# Designing a nanobody against a bacterial DUF4176 protein

The target is a bacterial DUF4176 domain-containing protein.

Target sequence: MKEVYFPELSDKIVLIYLSNRTSEETVVLENASFQIQGDKTFLVGRIAEGTTPNDWASGVSTAISWDSIEQYLVFDSLQEYMDRIARSYTGENFN

Starting nanobody, numbered sequentially rather than by an antibody scheme: QVQLQESGGGLVQAGGSLRLSCAASGSLSGIVAMDWDRQAPGKQRELVATILSGGSTNYADSVKGRFTISRDNAKNTVYLQMNSLKPEDTAVYYCNALKLEGPIIVERYWGQGTQVTVSS

All structures and outcomes here are computed predictions, untested by experiment.

## 1. S29R and I104H

Is binding better after the binder replacements S29R and I104H? No, it is predicted to be worse, so the starting design remains the parent, the best design so far.

In CDR1, S29 lies against target E49 and hydrogen bonds to target D55, while arginine forms salt bridges with both. In CDR3, I104 rests on target L15, whereas histidine hydrogen bonds to target Y17 and, through its backbone, target Y89. Binder L100 and P103 also lose contact with target M82 and V27, respectively. Disturbed packing may outweigh the new polar bonds, though neither replacement can be blamed alone.

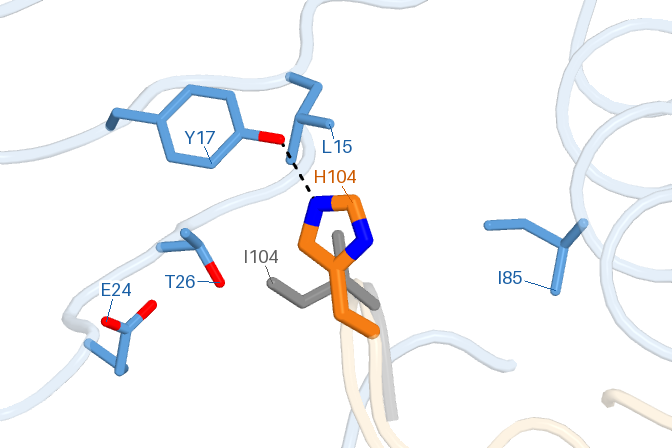
I104H near target L15, Y17 and T26, with the old side chain gray, the new one orange and target residues blue. Only one of the repeated predictions is pictured each time, with dashes for its possible hydrogen bonds; the text goes by what most predictions agree on, which may be fewer bonds.

## 2. L52N and R108Q

Do L52N and R108Q weaken binding? Yes, the prediction is that they do, and both are dropped.

In the parent, L52 of CDR2 leans on target R87, while R108 of CDR3 only grazes target Y89 and T90. The candidate cannot be placed reliably, so its contacts are unknown. Asparagine may suit the hydrocarbon stem of that target arginine less well than leucine, but the pair does not isolate this effect.

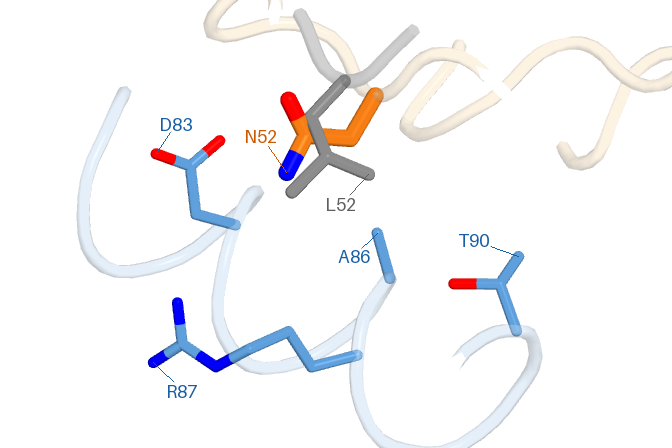
L52N beside target D83, A86, R87 and T90.

## 3. G54S

Is the G54S candidate worse at binding than the parent? No, it is predicted to be about equivalent, and the parent stays.

G54 in CDR2 hydrogen bonds to target D83 through its backbone. Serine also bonds to that aspartate and adds contact with target Q79. There appears to be room for a small polar side chain, but little to gain from it.

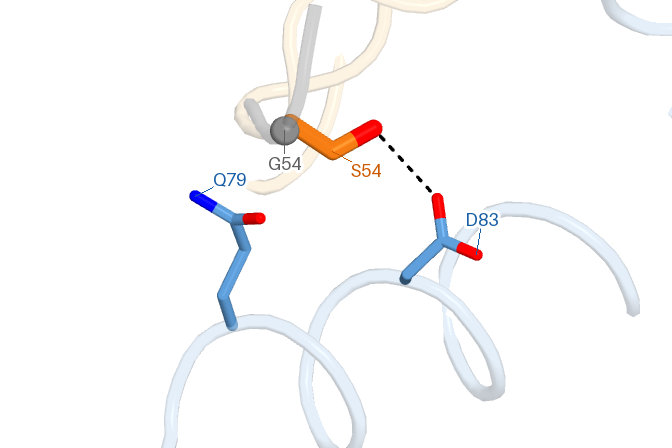
G54S with target Q79 and D83.

## 4. L100F

With L100F, would the binder hold the target more firmly? No, its predicted hold is far weaker, so leucine stays.

L100 in CDR3 nestles among Y81, M82 and I85 on a target helix. With phenylalanine, no dependable binding arrangement emerges. Both side chains are hydrophobic, so the likely problem is shape: a broad, rigid ring may not fit where the smaller, branched leucine does.

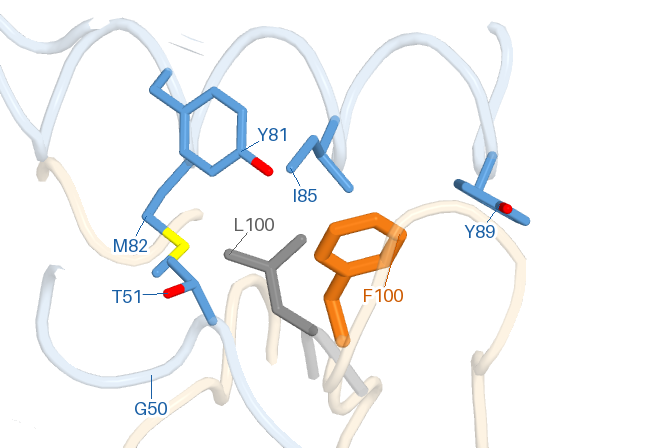
L100F among target T51, Y81, M82 and I85.

## 5. A33Q and G102R

Would A33Q with G102R count as affinity maturation? No, the pair erodes predicted affinity and is discarded.

A33 in CDR1 hardly reaches target A86, and G102 in CDR3 only skims target T51 and Y81. Glutamine adds a hydrogen bond to target T90, and arginine settles against target P53. These added contacts do not explain the decline.

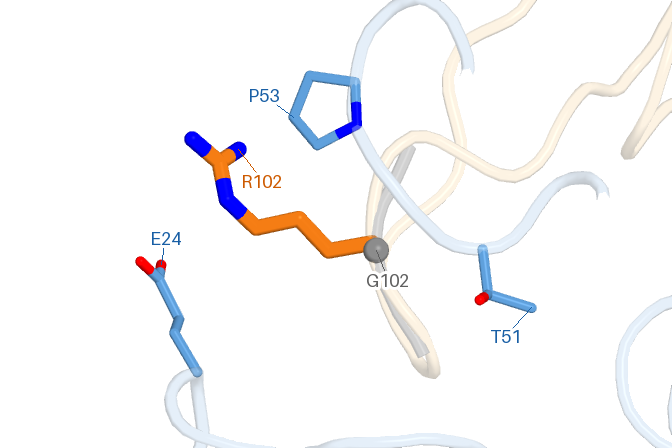
G102R near target E24, T51 and P53.

## 6. G102T and I104T

Is binding better after G102T and I104T, or not? Better, according to the prediction, and this candidate becomes the parent.

Binder position 102 stays peripheral, just brushing target T51. T104 preserves isoleucine's contact with target L15 and adds a backbone hydrogen bond to target Y89, while binder Q1 loses its backbone bond to target N54. Threonine is branched like isoleucine but smaller, which may let CDR3 settle more comfortably. Either replacement could be responsible for the gain.

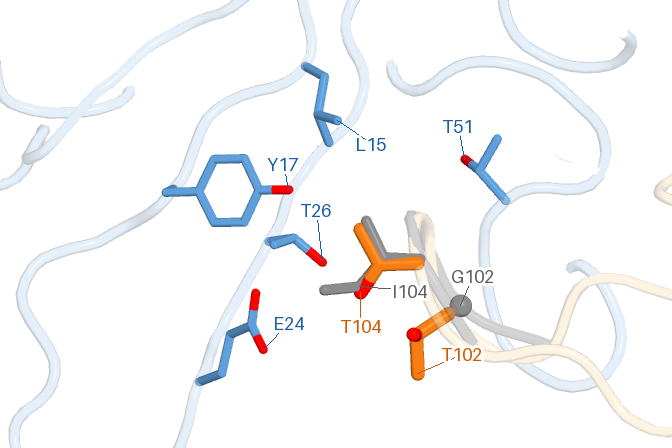
I104T and G102T with target L15, Y17, T26 and T51.

## 7. V32F

Does V32F weaken binding? Yes, predicted binding falls sharply, and valine is retained.

V32 in CDR1 sits against target M82 and A86, one helical turn apart. The phenylalanine candidate yields no trustworthy complex. A compact side chain probably lets the binder lie close to this helix, where an aromatic ring would crowd it.

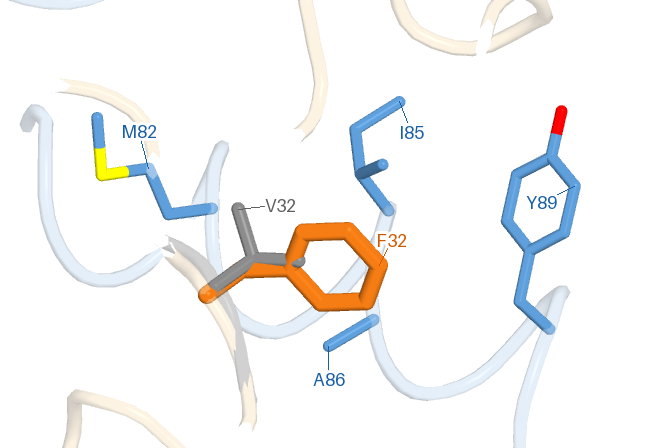
V32F laid onto the parent's pose, beside target M82, I85, A86 and Y89.

## 8. S56T and P103E

Is the candidate with S56T and P103E a worse binder than the parent? Yes, it is predicted to be far worse, and neither replacement is kept.

S56 in CDR2 hydrogen bonds to target R87 and touches target F94. P103 in CDR3 covers target T26, V27, V28 and T51, and its backbone bonds to target Y81. The candidate's placement is too uncertain to interpret. Glutamate plausibly brings charge to a largely nonpolar patch while removing proline's rigidity, though S56T may also contribute.

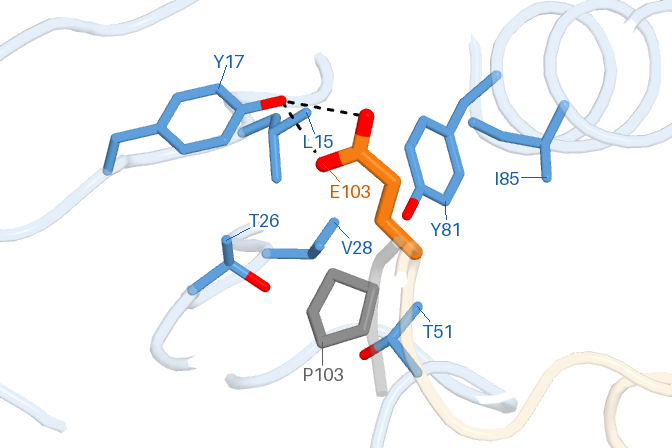
P103E near target T26, V28, T51 and Y81.

## 9. S56I

Would S56I give the binder a firmer grip? No, the computed grip is much weaker, so serine remains.

Isoleucine lacks the hydroxyl with which serine can bond to target R87, and it brings extra bulk beside target F94. Either difference could matter, but without a reliable model of the bound candidate they cannot be separated.

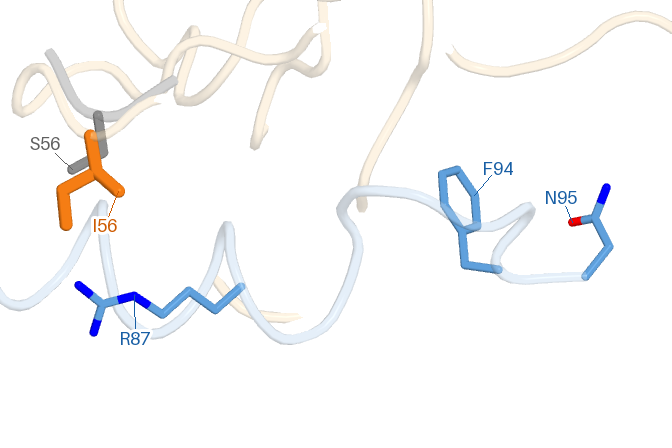
S56I beside target R87, F94 and N95.

## 10. S27K

Is S27K an affinity-maturing replacement? No, predicted affinity stays roughly flat, and the parent is unchanged.

Serine and lysine at this CDR1 position both make only glancing contact with target N54. The site seems too peripheral for the added length and charge to matter.

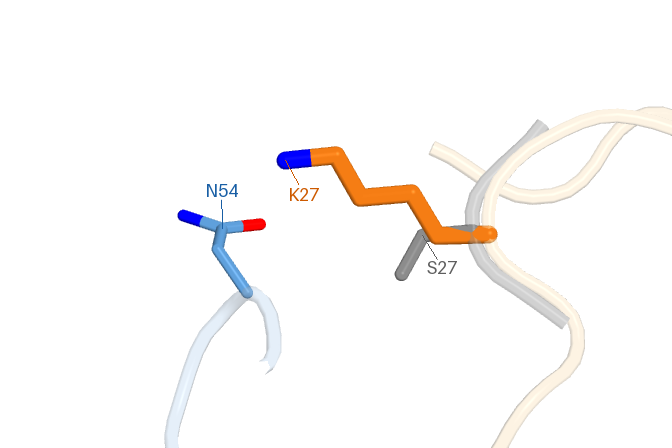
S27K near target N54.

## 11. L52V

Is binding better after L52V? No, it is predicted to be far worse, and leucine stays.

L52 in CDR2 lies against both R87 and F94 of the target. With valine, the binder finds no well-defined position. Valine is still hydrophobic but one carbon shorter, which suggests that this site needs leucine's reach and shape as well as its nonpolar character. That reading also fits the decline of the candidate containing L52N.

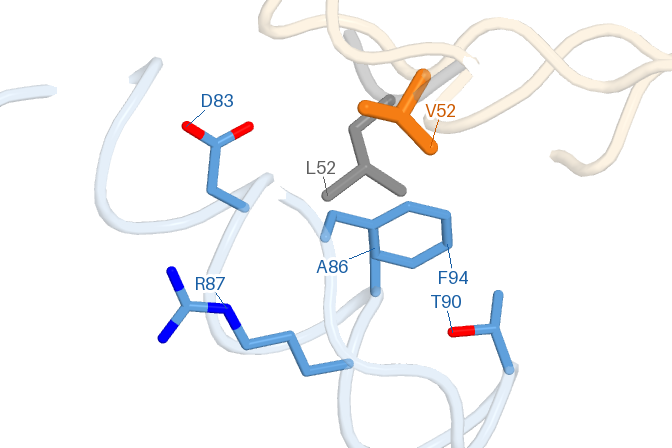
L52V among target D83, R87, T90 and F94.

## 12. S53Y

Does S53Y weaken binding? No, it strengthens predicted binding, and the candidate becomes the parent.

S53 in CDR2 hydrogen bonds to target Q79 and D83. Tyrosine instead spreads over target L78, Q79 and M82, while its backbone bonds to target D83. Covering more of the helix with an aromatic ring probably more than repays the lost hydrogen bond.

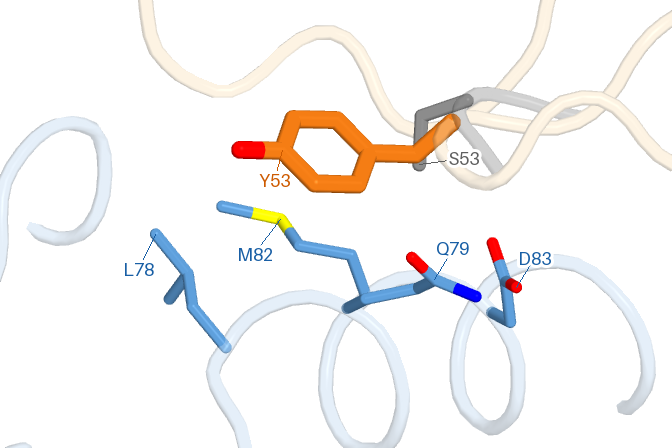
S53Y with target L78, Q79, M82 and D83.

## 13. N58D

Does the N58D candidate bind less well than the parent? No, the two are modelled as about equal, and asparagine is kept.

N58 in CDR2 hydrogen bonds to target E92 and contacts target N93 and F94. Aspartate retains only the last of these. Binder L52 and S56 leave target F94, and binder T57 loses its backbone bond to target N95, but framework L47 picks up target N93 and F94. This end of the target may be flexible enough to trade one set of contacts for another.

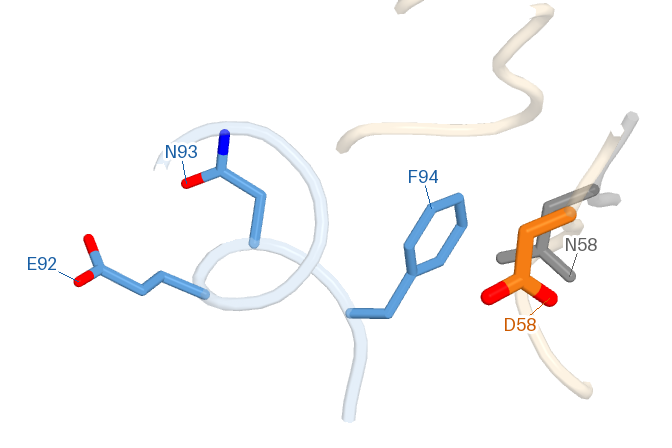
N58D beside target E92, N93 and F94.

## 14. T50A and Y53Q

With T50A and Y53Q, would the binder hold on more firmly? No, less firmly in the prediction, so both CDR2 replacements are dropped.

Alanine at binder position 50 still touches target F94, as threonine does. Glutamine at 53 keeps contact with target M82 but gives up target L78 and Q79, along with the backbone bond to target D83. Losing tyrosine's coverage is a plausible cause, although a cost from T50A cannot be excluded.

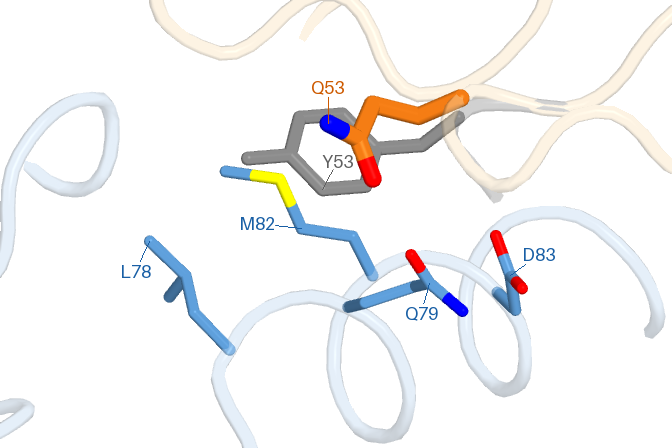
Y53Q with target L78, Q79, M82 and D83.

## 15. P103Q

Would P103Q mature affinity? No, it severely erodes predicted affinity, and proline stays.

In CDR3, glutamine keeps contact with target T26 and V28 and adds hydrogen bonds to target T26 and the backbone of target T51. However, the contact with target V27 and the backbone bond to target Y81 disappear, and binder L100 parts from target M82. Proline probably holds the loop in a shape that serves several contacts, which would also fit the result with P103E.

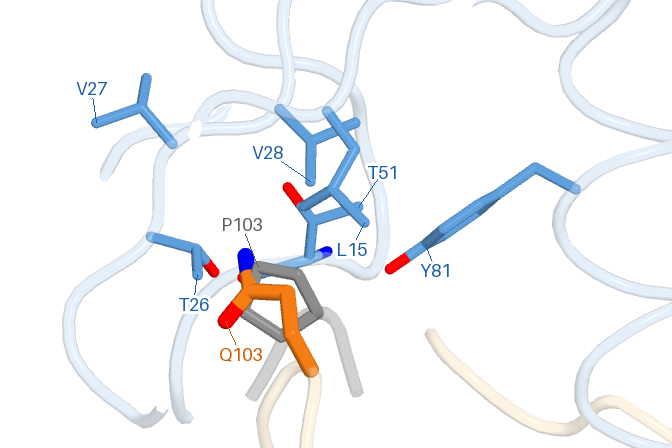
P103Q near target T26, V27, V28, T51 and Y81.

## 16. E101K and I105T

Is binding better after E101K and I105T, or not? Yes, it is predicted to improve, and both pass into the parent.

These CDR3 positions scarcely meet the target. E101 skims target T52 and P53, and lysine only the latter. Binder position 105 brushes target Y89 before and after. Elsewhere, binder L98 loses target Y89 and binder P103 loses target V27. The contacts do not account for the gain, and neither replacement can be credited alone.

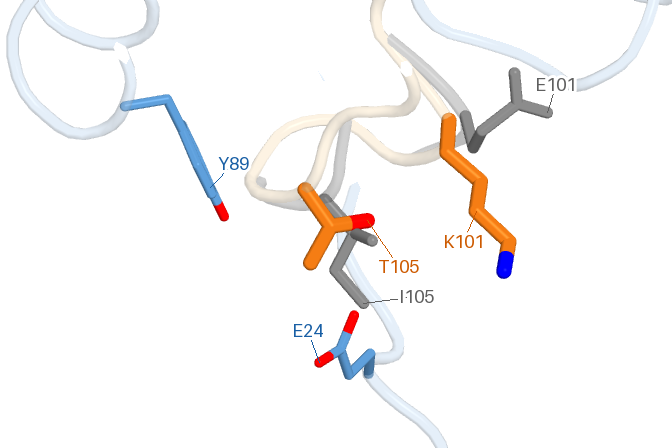
E101K and I105T with target E24 and Y89.

## 17. T104W

Does T104W weaken binding? Yes, the predicted loss is large, so threonine remains.

T104 in CDR3 rests on target L15 and Y17. Tryptophan leaves the leucine and lies against target Y17, S23 and T26, while binder N58 loses a hydrogen bond to the backbone of target N93. Histidine, threonine and tryptophan here all make the backbone bond to target Y89, so that bond cannot explain their different outcomes. Both rings lose target L15, suggesting that a compact side chain fits best.

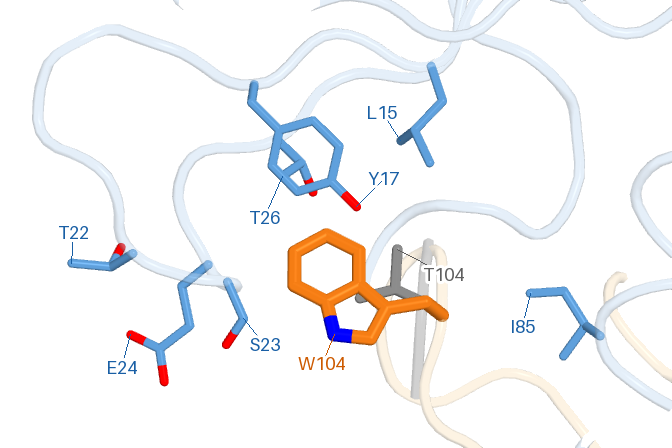
T104W among target L15, Y17, S23 and T26.

## The resulting design

The best design is candidate 16, which carries S53Y, E101K, G102T, I104T and I105T. It is predicted to bind far better than the starting nanobody, with a confidently modelled interface.

Final sequence: QVQLQESGGGLVQAGGSLRLSCAASGSLSGIVAMDWDRQAPGKQRELVATILYGGSTNYADSVKGRFTISRDNAKNTVYLQMNSLKPEDTAVYYCNALKLKTPTTVERYWGQGTQVTVSS

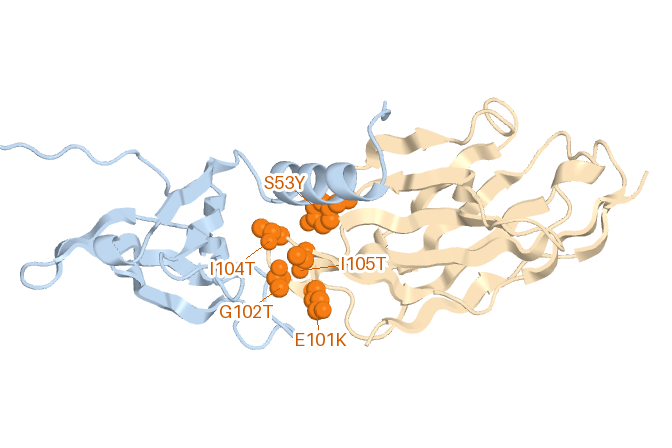
The final complex, with the target pale blue, the binder pale orange and side chains that differ from the start as orange spheres.

## What this target wants from a binder

Along the target helix, the predictions favor nonpolar side chains of closely matched size. Binder V32 meets target M82 and A86, binder L100 meets target Y81 and M82, and binder L52 reaches between target R87 and the tail residue F94. Tyrosine is favored at binder position 53, where it can cover target Q79 and M82, and a small polar serine suits position 56.

At the target's strands, the predictions favor proline at binder position 103, against target T26 and V28, and a compact residue such as threonine at 104, against target L15 and Y17. Binder T102 with T104, and K101 with T105, are supported only as pairs.

The predictions argue against phenylalanine at binder positions 32 and 100, tryptophan at 104, isoleucine at 56, a shorter side chain at 52 and the loss of proline at 103. Extra hydrogen bonds or salt bridges do not by themselves ensure better predicted binding, especially when existing packing is lost.